# A minibinder for a Paxillaceae methyltransferase domain

Our target is a methyltransferase domain-containing protein from Paxillaceae.

Target sequence: MLIRLPAYEDVMKIGLTHKGACLLDLGCCVGTDIRKAVADGFPAERTIGSDLHAEFGDLAHKLFRTTPETFPGHFIPGDALDPDMLSVVQPCEAVLDSPEPDLKTLASLNPLHGRINVIHASNFFHLFSESKQLHLARALAGLLSPVPGSIICGGHWGLPENGPMVERLFGGTMELFCHSPQTWTEMWDGVVFPKGWVRVDTLLIEVDMEGYKFWYLLWSVKRL

Starting binder sequence: MSKKKKKKLKKMLKEYKKEQKVLQELVKEILKKKGLSEKDKIYYKFKIEGPYIGVFIEAKLDE

Here is the predicted structure of the unmutated complex.
């Protein structure tokens, strides 16, 4: 999904020009999005995948026929709602003076508060209630570097007006809470971040997937 | 949609369907061992199908 986002050009500009820039993919599964960004030039050793289940680390190497030596990207499993894995802190205002932690030894995302230049989360937020989506947005804001141009981006189900939607694409009947472009923007700019700290860009598109039509929200949150 | 765009879309879908089959088999092994809830099964279905959904998003953006 990452490579298809309008923000992907900005992501790759960071990876190719900002020395030491760090990328987090939240809800990465087997890390397909990270692997594609690395193939396009994002430094593999500066990438972090996170997913609920630890088994995806080894599964990713099996699928892509790599080892930790041939693909040094990091994988940190855990529940993003568990504060021992990822706590909510205030968004960082100024660049940190302390040295970066060793990415190879991390057991949680908490040592990375204020240090991540690119955060990607696609098909992730819509799985949670409205209140949990706000919680996750605050948790990600606490990870984001205050360096201008640092970005959170993704895509997921949306609606022209926020509310519930029943997902039927995969034969399920799960009810998903969907933001509109306006309510998504208002959450990030003014609630999660102080007003004026970020620029939020959104694009709501109606997608036709072989006769199944749905609204999809593409978005980015860029630190100013 | 132009003839060129339809051909590009068809090629991309063929590649993604092949990769999806491999990924589905590998994730199925995890599901057997974990005893995942229905919510977790739906969650991973969204993650597995993400690249396939992305093909149609790209097609829409190219209009």
């Amino acid at each position: 999904m990452l490579i298809r986002l309008p923000a992907y050009e900005d992501v790759m500009k960071i990876g190719l020009t900002h020395k030491g820039a760090c990328l987090l993919d939240l809800g990465c599964c087997v890390g397909t999005d990270i692997r594609k960004a690395v193939a396009d030039g994002f430094p593999a050793e500066r990438t972090i995948g996170s997913d609920l289940h630890a088994e995806f680390g080894d599964l990713a190497h099996k699928l892509f026929r790599t080892t930790p030596e041939t693909f040094p990207g990091h994988f940190i499993p855990g529940d993003a709602l568990d504060p021992d894995m990822l706590s909510v802190v205030q968004p960082c205002e100024a660049v940190l003076d302390s040295p970066e932690p060793d990415l190879k030894t991390l057991a949680s995302l908490n040592p990375l508060h204020g240090r991540i230049n690119v955060i990607h989360a696609s098909n992730f937020f819509h799985l949670f209630s409205e209140s949990k989506q706000l919680h996750l947005a605050r948790a990600l804001a606490g990870l984001l570097s205050p360096v201008p141009g640092s970005i959170i981006c993704g895509g997921h189900w949306g609606l022209p007006e926020n509310g519930p939607m029943v997902e039927r694409l995969f034969g399920g009947t799960m009810e998903l809470f969907c933001h509109s472009p306006q309510t998504w923007t208002e959450m990030w700019d003014g609630v999660v971040f102080p007003k004026g700290w970020v620029r939020v860009d959104t694009l709501l598109i109606e997608v036709d997937m072989e006769g199944y039509k749905f609204w999809y929200l593409l978005w980015s949150v860029k630190r100013l | 949609m132009s003839k060129k765009k339809k051909k590009k879309l068809k090629k991309m879908l063929k590649e993604y369907k092949k990769e999806q089959k491999v990924l589905q088999e590998l994730v199925k092994e995890i599901l057997k061992k974990k005893g995942l809830s229905e919510k977790d099964k739906i969650y991973y279905k969204f993650k597995i199908e993400g690249p396939y959904i992305g093909v149609f998003i790209e097609a829409k953006l190219d209009e």

The structures are computed rather than measured, so every effect on binding is a prediction.

## Polar contacts along the two helices

We begin with two replacements, K to E at position 47 and E to D at position 49. Compared with the parent sequence, here the starting binder, this mutant shows a large predicted loss of affinity. In the parent, K47 hydrogen-bonds to the backbone of target G27 and S122 and rests against G27 and C29, while E49 lies against target F170. The mutant cannot be placed reliably on the target. Glutamate cannot donate hydrogen bonds as lysine does, and aspartate has a shorter reach than glutamate, so either change could matter.

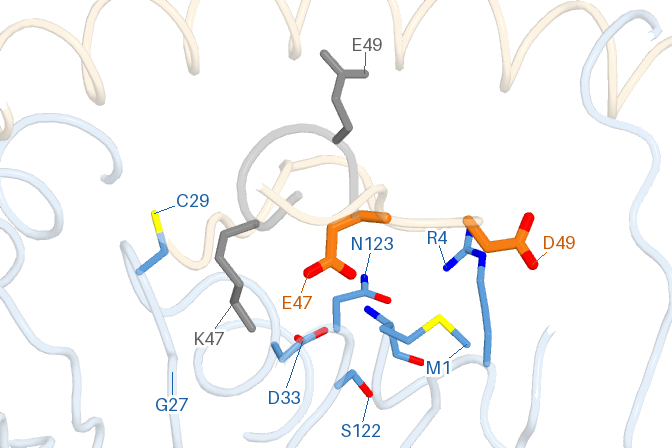
The replacements at 47 and 49, overlaid on the parent's pose near target G27, C29 and S122, with old side chains gray, new ones orange and target residues blue. Dashes in these pictures mark polar contacts in a single prediction; a bond that most other predictions lack is treated as absent in the text.

Once we introduce L to F at position 26, G to K at position 54 and D to N at position 62, the binder is predicted to become much weaker. The parent's L26, on the first helix, nestles against target L59, K62 and L63. On the second helix, G54 makes a backbone hydrogen bond to target R4, and D62 has no lasting partner. With no dependable model of the new complex, we cannot say which replacement is responsible.

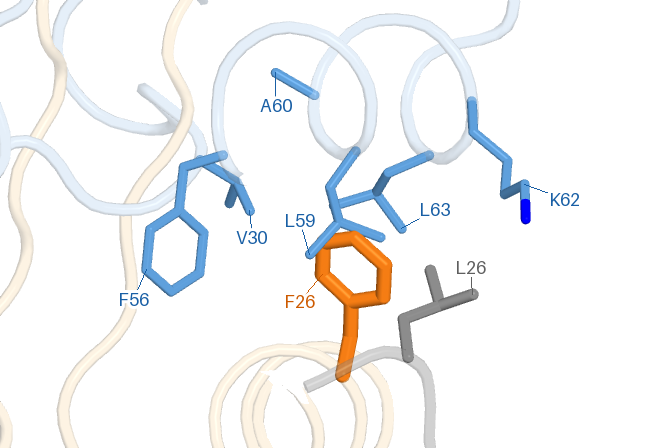
L to F at position 26, overlaid on the parent's pose near target L59, K62 and L63.

When Y to F at position 16, L to A at position 36 and K to Q at position 60 enter the parent sequence, modeled binding is greatly weakened. Binder Y16 hydrogen-bonds to target R4 and K36, L36 in the connecting loop only grazes target H53, and K60 leans on target I205. Again no convincing complex emerges. Phenylalanine keeps the ring but lacks the hydroxyl, so lost hydrogen bonding is one plausible cause.

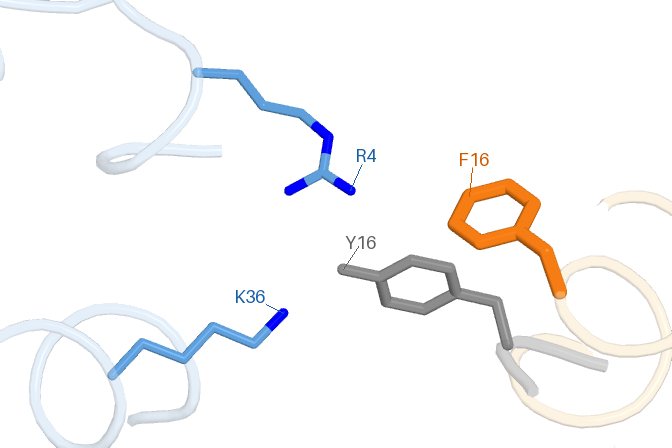
Y to F at position 16, overlaid on the parent's pose beside target R4 and K36.

## The second helix and the target's strands

Now L to F at position 13, with I to Y at position 57: predicted binding is far down against the parent sequence. Binder L13 merely brushes target E210, but I57 sits among target M1, I205, Y216 and L218, a largely hydrophobic patch. The mutant has no trustworthy placement. Tyrosine may be too bulky or too polar for a site that accommodates isoleucine.

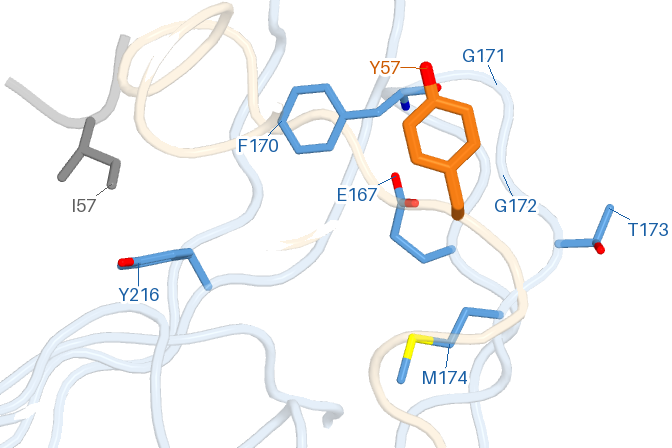
I to Y at position 57, overlaid on the parent's pose, with target F170, M174 and Y216 among the residues drawn.

The next mutant carries Y to M at position 44, F to N at position 46 and F to T at position 56. Relative to the parent sequence, it shows a predicted loss of affinity. This time we have a complex to inspect. Binder Y44 hydrogen-bonds to target D51 and H53 and contacts target H53 and F56; methionine keeps only the contact with target F56. Binder F46 lies among target H126, W157, E167, F170 and L176, whereas asparagine makes polar contacts with N123 and H126. At binder position 56, threonine touches target V207 instead of M209 and E210.

Some polar contacts appear elsewhere, including a salt bridge from binder E19 to target K36, but the first helix loses packing against target V30, E55 and L59. The new polar contacts probably do not repay the lost aromatic and hydrophobic ones.

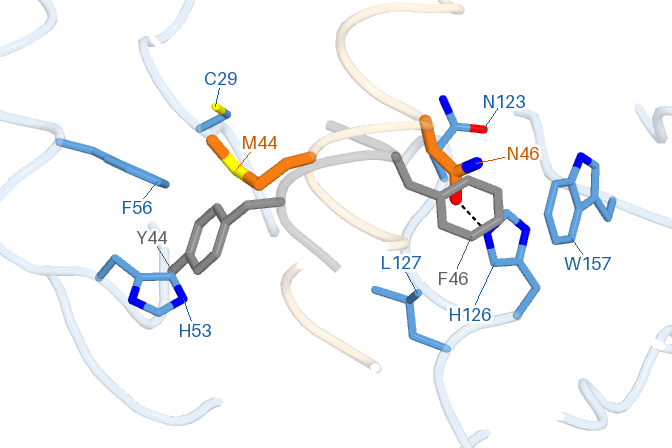
F to N at position 46 and Y to M at position 44, with target H53, F56, N123, H126 and W157.

With I to Y at position 57 and E to D at position 58, the binder is expected to become far weaker. Besides the hydrophobic contacts of I57, the parent has a salt bridge from E58 to target R4. Aspartate keeps the charge but may fall short of that arginine. The new binding mode is uncertain, as it was the last time we tried tyrosine at 57, which adds to our suspicion of that ring without isolating it.

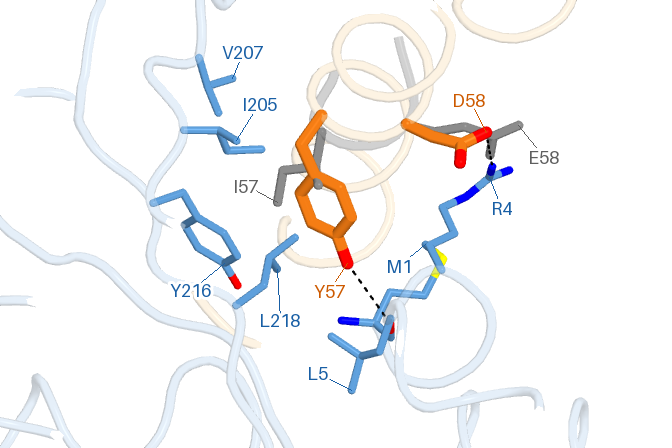
The replacements at 57 and 58, with target M1, R4, I205, Y216 and L218.

When we put L to I at position 13, Y to Q at position 44 and F to I at position 56 into the parent sequence, predicted binding weakens sharply. Binder L13 hardly engages the target, but Y44 contacts target D51, H53 and F56, and the binder's own F56 covers target M209 and E210. No reliable complex is found. Removing both rings together may cost too much contact surface, though we cannot separate their effects.

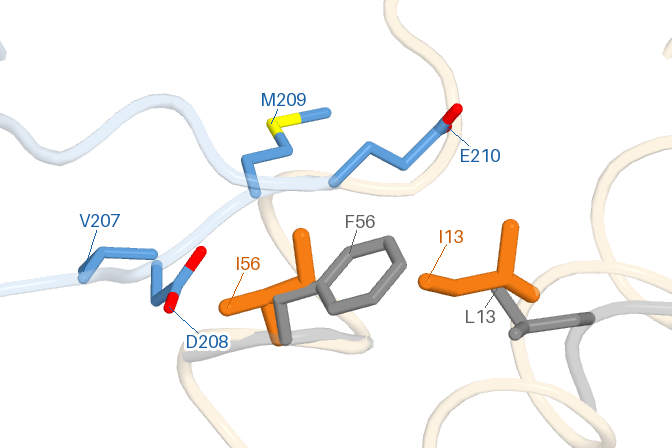
F to I at position 56 and L to I at position 13, with target V207, D208, M209 and E210.

Next come L to V at position 23, I to E at position 53 and K to E at position 60: computed binding is far below that of the parent sequence. In the parent, L23 touches target V30, I53 fits against target M209 and F214, and K60 against target I205. The mutant finds no clear position on the target. All those partners are nonpolar, so placing carboxylates beside them is likely costly, and the shorter valine may also lose contact.

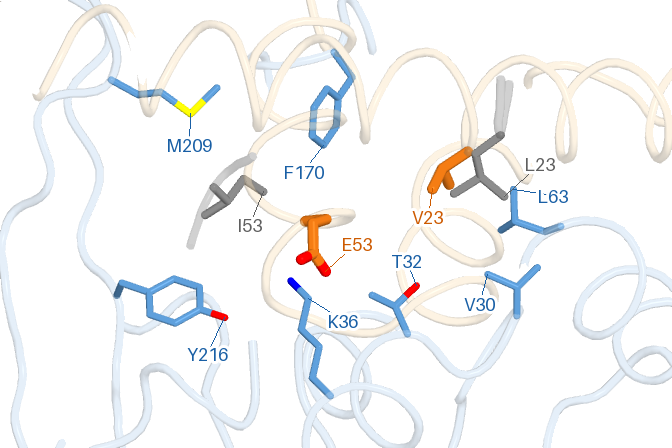
I to E at position 53 and L to V at position 23, overlaid on the parent's pose with target V30, F170 and M209.

## The first helix and the target's surface around F56

In comparison to the parent sequence, the binder carrying L to F at position 26 and I to A at position 48 shows a predicted gain in affinity. Where leucine touches target L59, K62 and L63, phenylalanine contacts just L59. Position 48 has no steady partner before or after. The contacts do not explain the gain, and neither replacement can claim it alone. We do learn that F26, earlier part of a much weaker mutant, can be accommodated. Both replacements go forward into the new parent sequence.

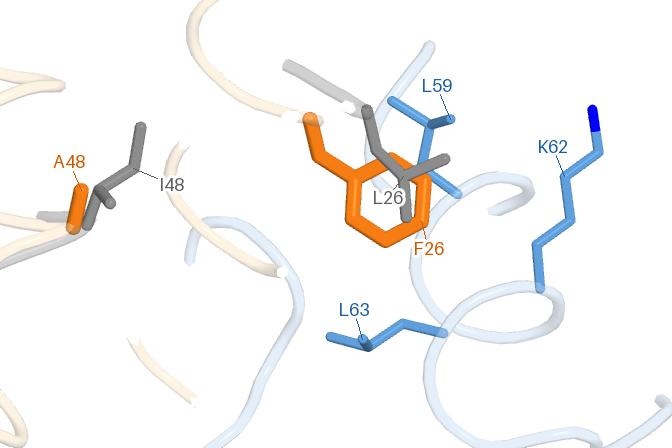
The replacements at 26 and 48, with target L59, K62 and L63.

Once K to L at position 5, M to K at position 12 and G to K at position 54 are added, the binder is predicted to be much weaker than this new parent. Binder K5 and M12 have no steady contact with the target, and G54 now only skims target M1 and R4. The mutant yields no dependable complex, and such sparse contacts offer no explanation.

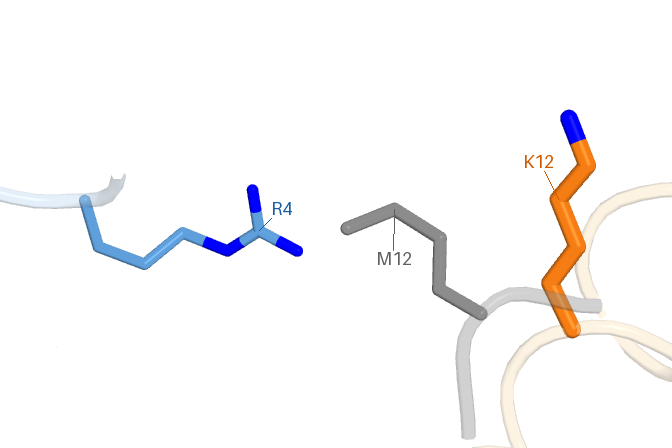
M to K at position 12, overlaid on the parent's pose with target R4.

When the parent sequence receives M to K at position 12, Y to Q at position 44 and D to N at position 62, modeled binding is severely weakened. Of these residues, only Y44 steadily meets the target, at H53 and F56. We have no reliable view of the new contacts. Losing that ring could matter in this setting, but so could a change in the binder's own helices, since lysine at 12 also appears in the previous mutant.

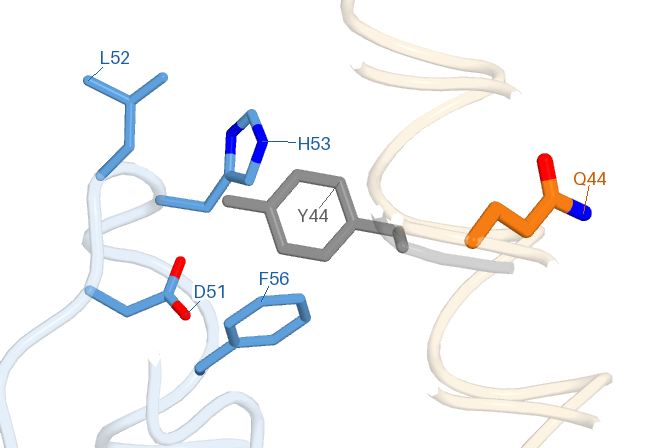
Y to Q at position 44, with target D51, L52, H53 and F56.

## The second helix and its neighbors

Take G to A at position 50, with F to V at position 56: predicted binding is down against the parent sequence. Glycine only grazes target N123, while alanine meets target M1. Valine, like threonine earlier, contacts target V207 in place of M209 and E210. Binder Y43, Y44 and F46 pick up contacts with target G27, C29 and N123, respectively, but F46 loses target L127 and E167, and binder Y52 loses its hydrogen bond to target E210. A small, branched side chain at 56 may be unable to cover the surface that phenylalanine does.

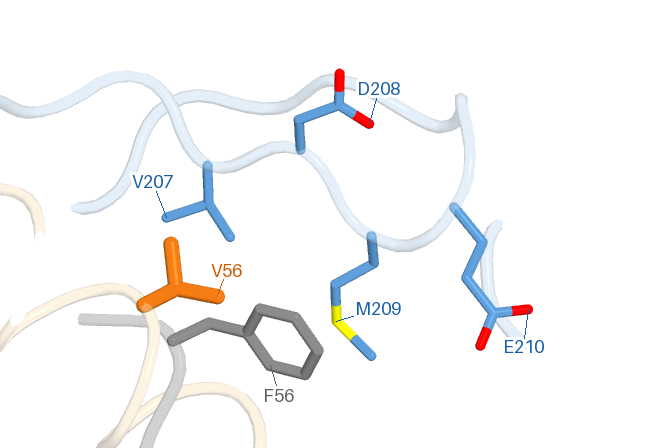
F to V at position 56, with target V207, D208, M209 and E210.

Against the parent sequence, a mutant with Y to F at position 16, E to K at position 19 and I to Q at position 57 shows a large predicted loss of affinity. The parent's Y16 hydrogen-bonds to target R4 and K36, E19 touches target T32 and forms a salt bridge with K36, and I57 contacts target M1, Y216 and L218. The mutant's placement is unresolved. Each replacement has a plausible cost: a missing hydroxyl, a positive charge facing a lysine, and a polar amide in a hydrophobic patch.

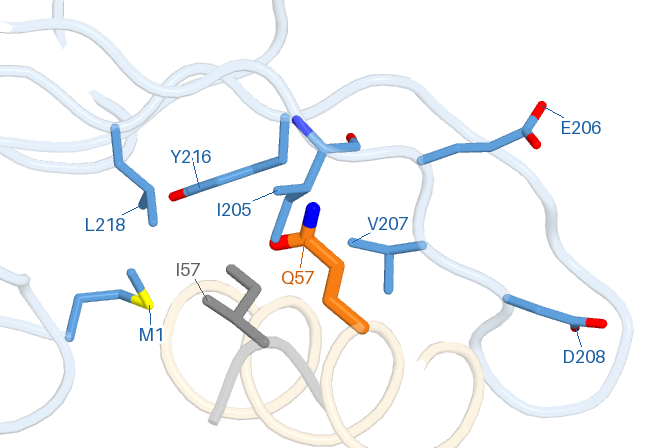
I to Q at position 57, overlaid on the parent's pose with target M1, I205, Y216 and L218.

Once I to L at position 30 and G to A at position 50 are introduced, the binder is predicted to be neither tighter nor weaker. The contact from position 30 moves from target E55 to target F56, alanine at 50 grazes target N123 just as glycine does, and binder F46 gains target M174. These modest changes seem to be tolerated, which points toward valine as the likelier cause of the earlier loss involving A50. We keep the parent sequence.

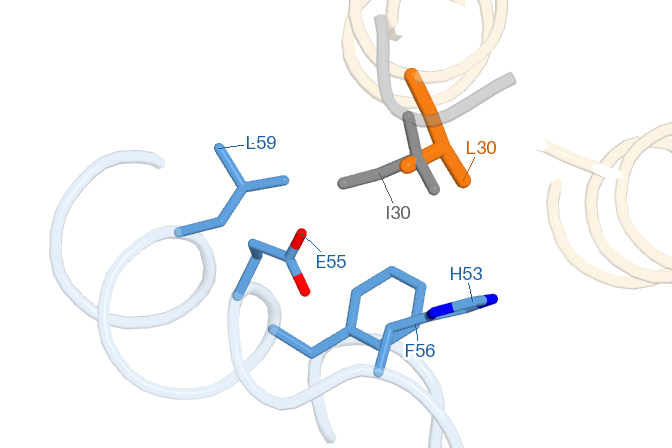
I to L at position 30, with target H53, E55, F56 and L59.

When Y to K at position 43, Y to Q at position 44 and G to K at position 54 enter the parent sequence, predicted binding is greatly improved. Binder Y43 hydrogen-bonds to target D51 and the backbone of G27, and touches L127. Lysine instead hydrogen-bonds to the backbone of L127 and lies along M174. Q44 gives up tyrosine's packing and only brushes target H53, while K54 rests on target M1.

Elsewhere, binder L23 gains target F56, F26 gains target H53, and I42 gains target G172. Binder F46 loses target L127, and K47 loses its bond to target G27. Replacing the neighboring tyrosines may let the helices settle differently. Q44 and K54 both appear earlier in much weaker mutants, so context seems to matter; K43 is new but is never tested alone. All three go forward.

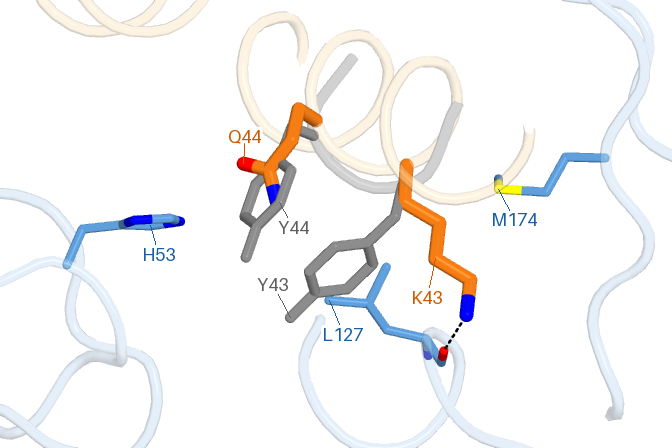
Y to K at position 43 and Y to Q at position 44, with the old binder overlaid on the new pose near target H53, L127 and M174.

## The interface as a whole

That mutant is our best design, with a confidently modeled interface and far stronger predicted binding than the starting binder. It carries F26, K43, Q44, A48 and K54.

Final binder sequence: MSKKKKKKLKKMLKEYKKEQKVLQEFVKEILKKKGLSEKDKIKQKFKAEGPYIKVFIEAKLDE

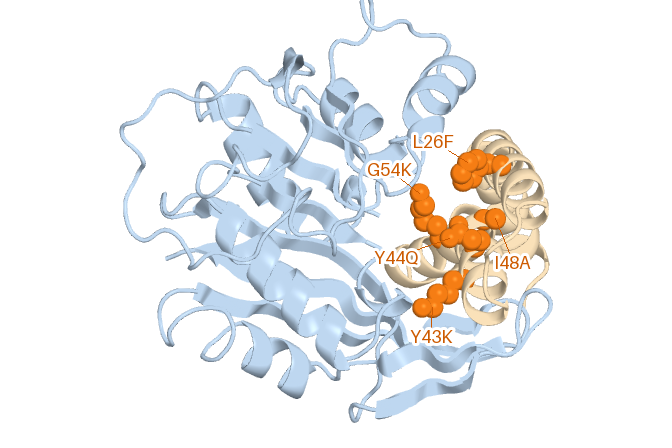
The final complex, with the target pale blue, the binder pale orange and the side chains that differ from the start as orange spheres.

So what does this target want? Since replacements always come in groups, our preferences for individual positions are inferences. The predictions favor a hydrophobic face on the binder's second helix: an aromatic F46 against target H126, W157 and F170, aliphatic I53, I57 and L61 against the strands bearing target I205, F214, Y216 and L218, and a broad ring at 56 over target M209. On the first helix, they favor V22, L23 and F26 covering the surface around target F56, L59 and L63.

Around this core, the favored design has hydrogen bonds from binder Y16, E19 and Y52 to target K36, T32 and E210, respectively. Binder K33 pairs with target E55, K47 with target D51, and D62 with target R4. The predictions also favor K43, Q44 and K54 as a set.

They argue against polar or charged residues at 46, 53 and 57, tyrosine at 57, smaller side chains at 56, removing the hydroxyl at 16, and reversing the charge at 19, 47 or 60.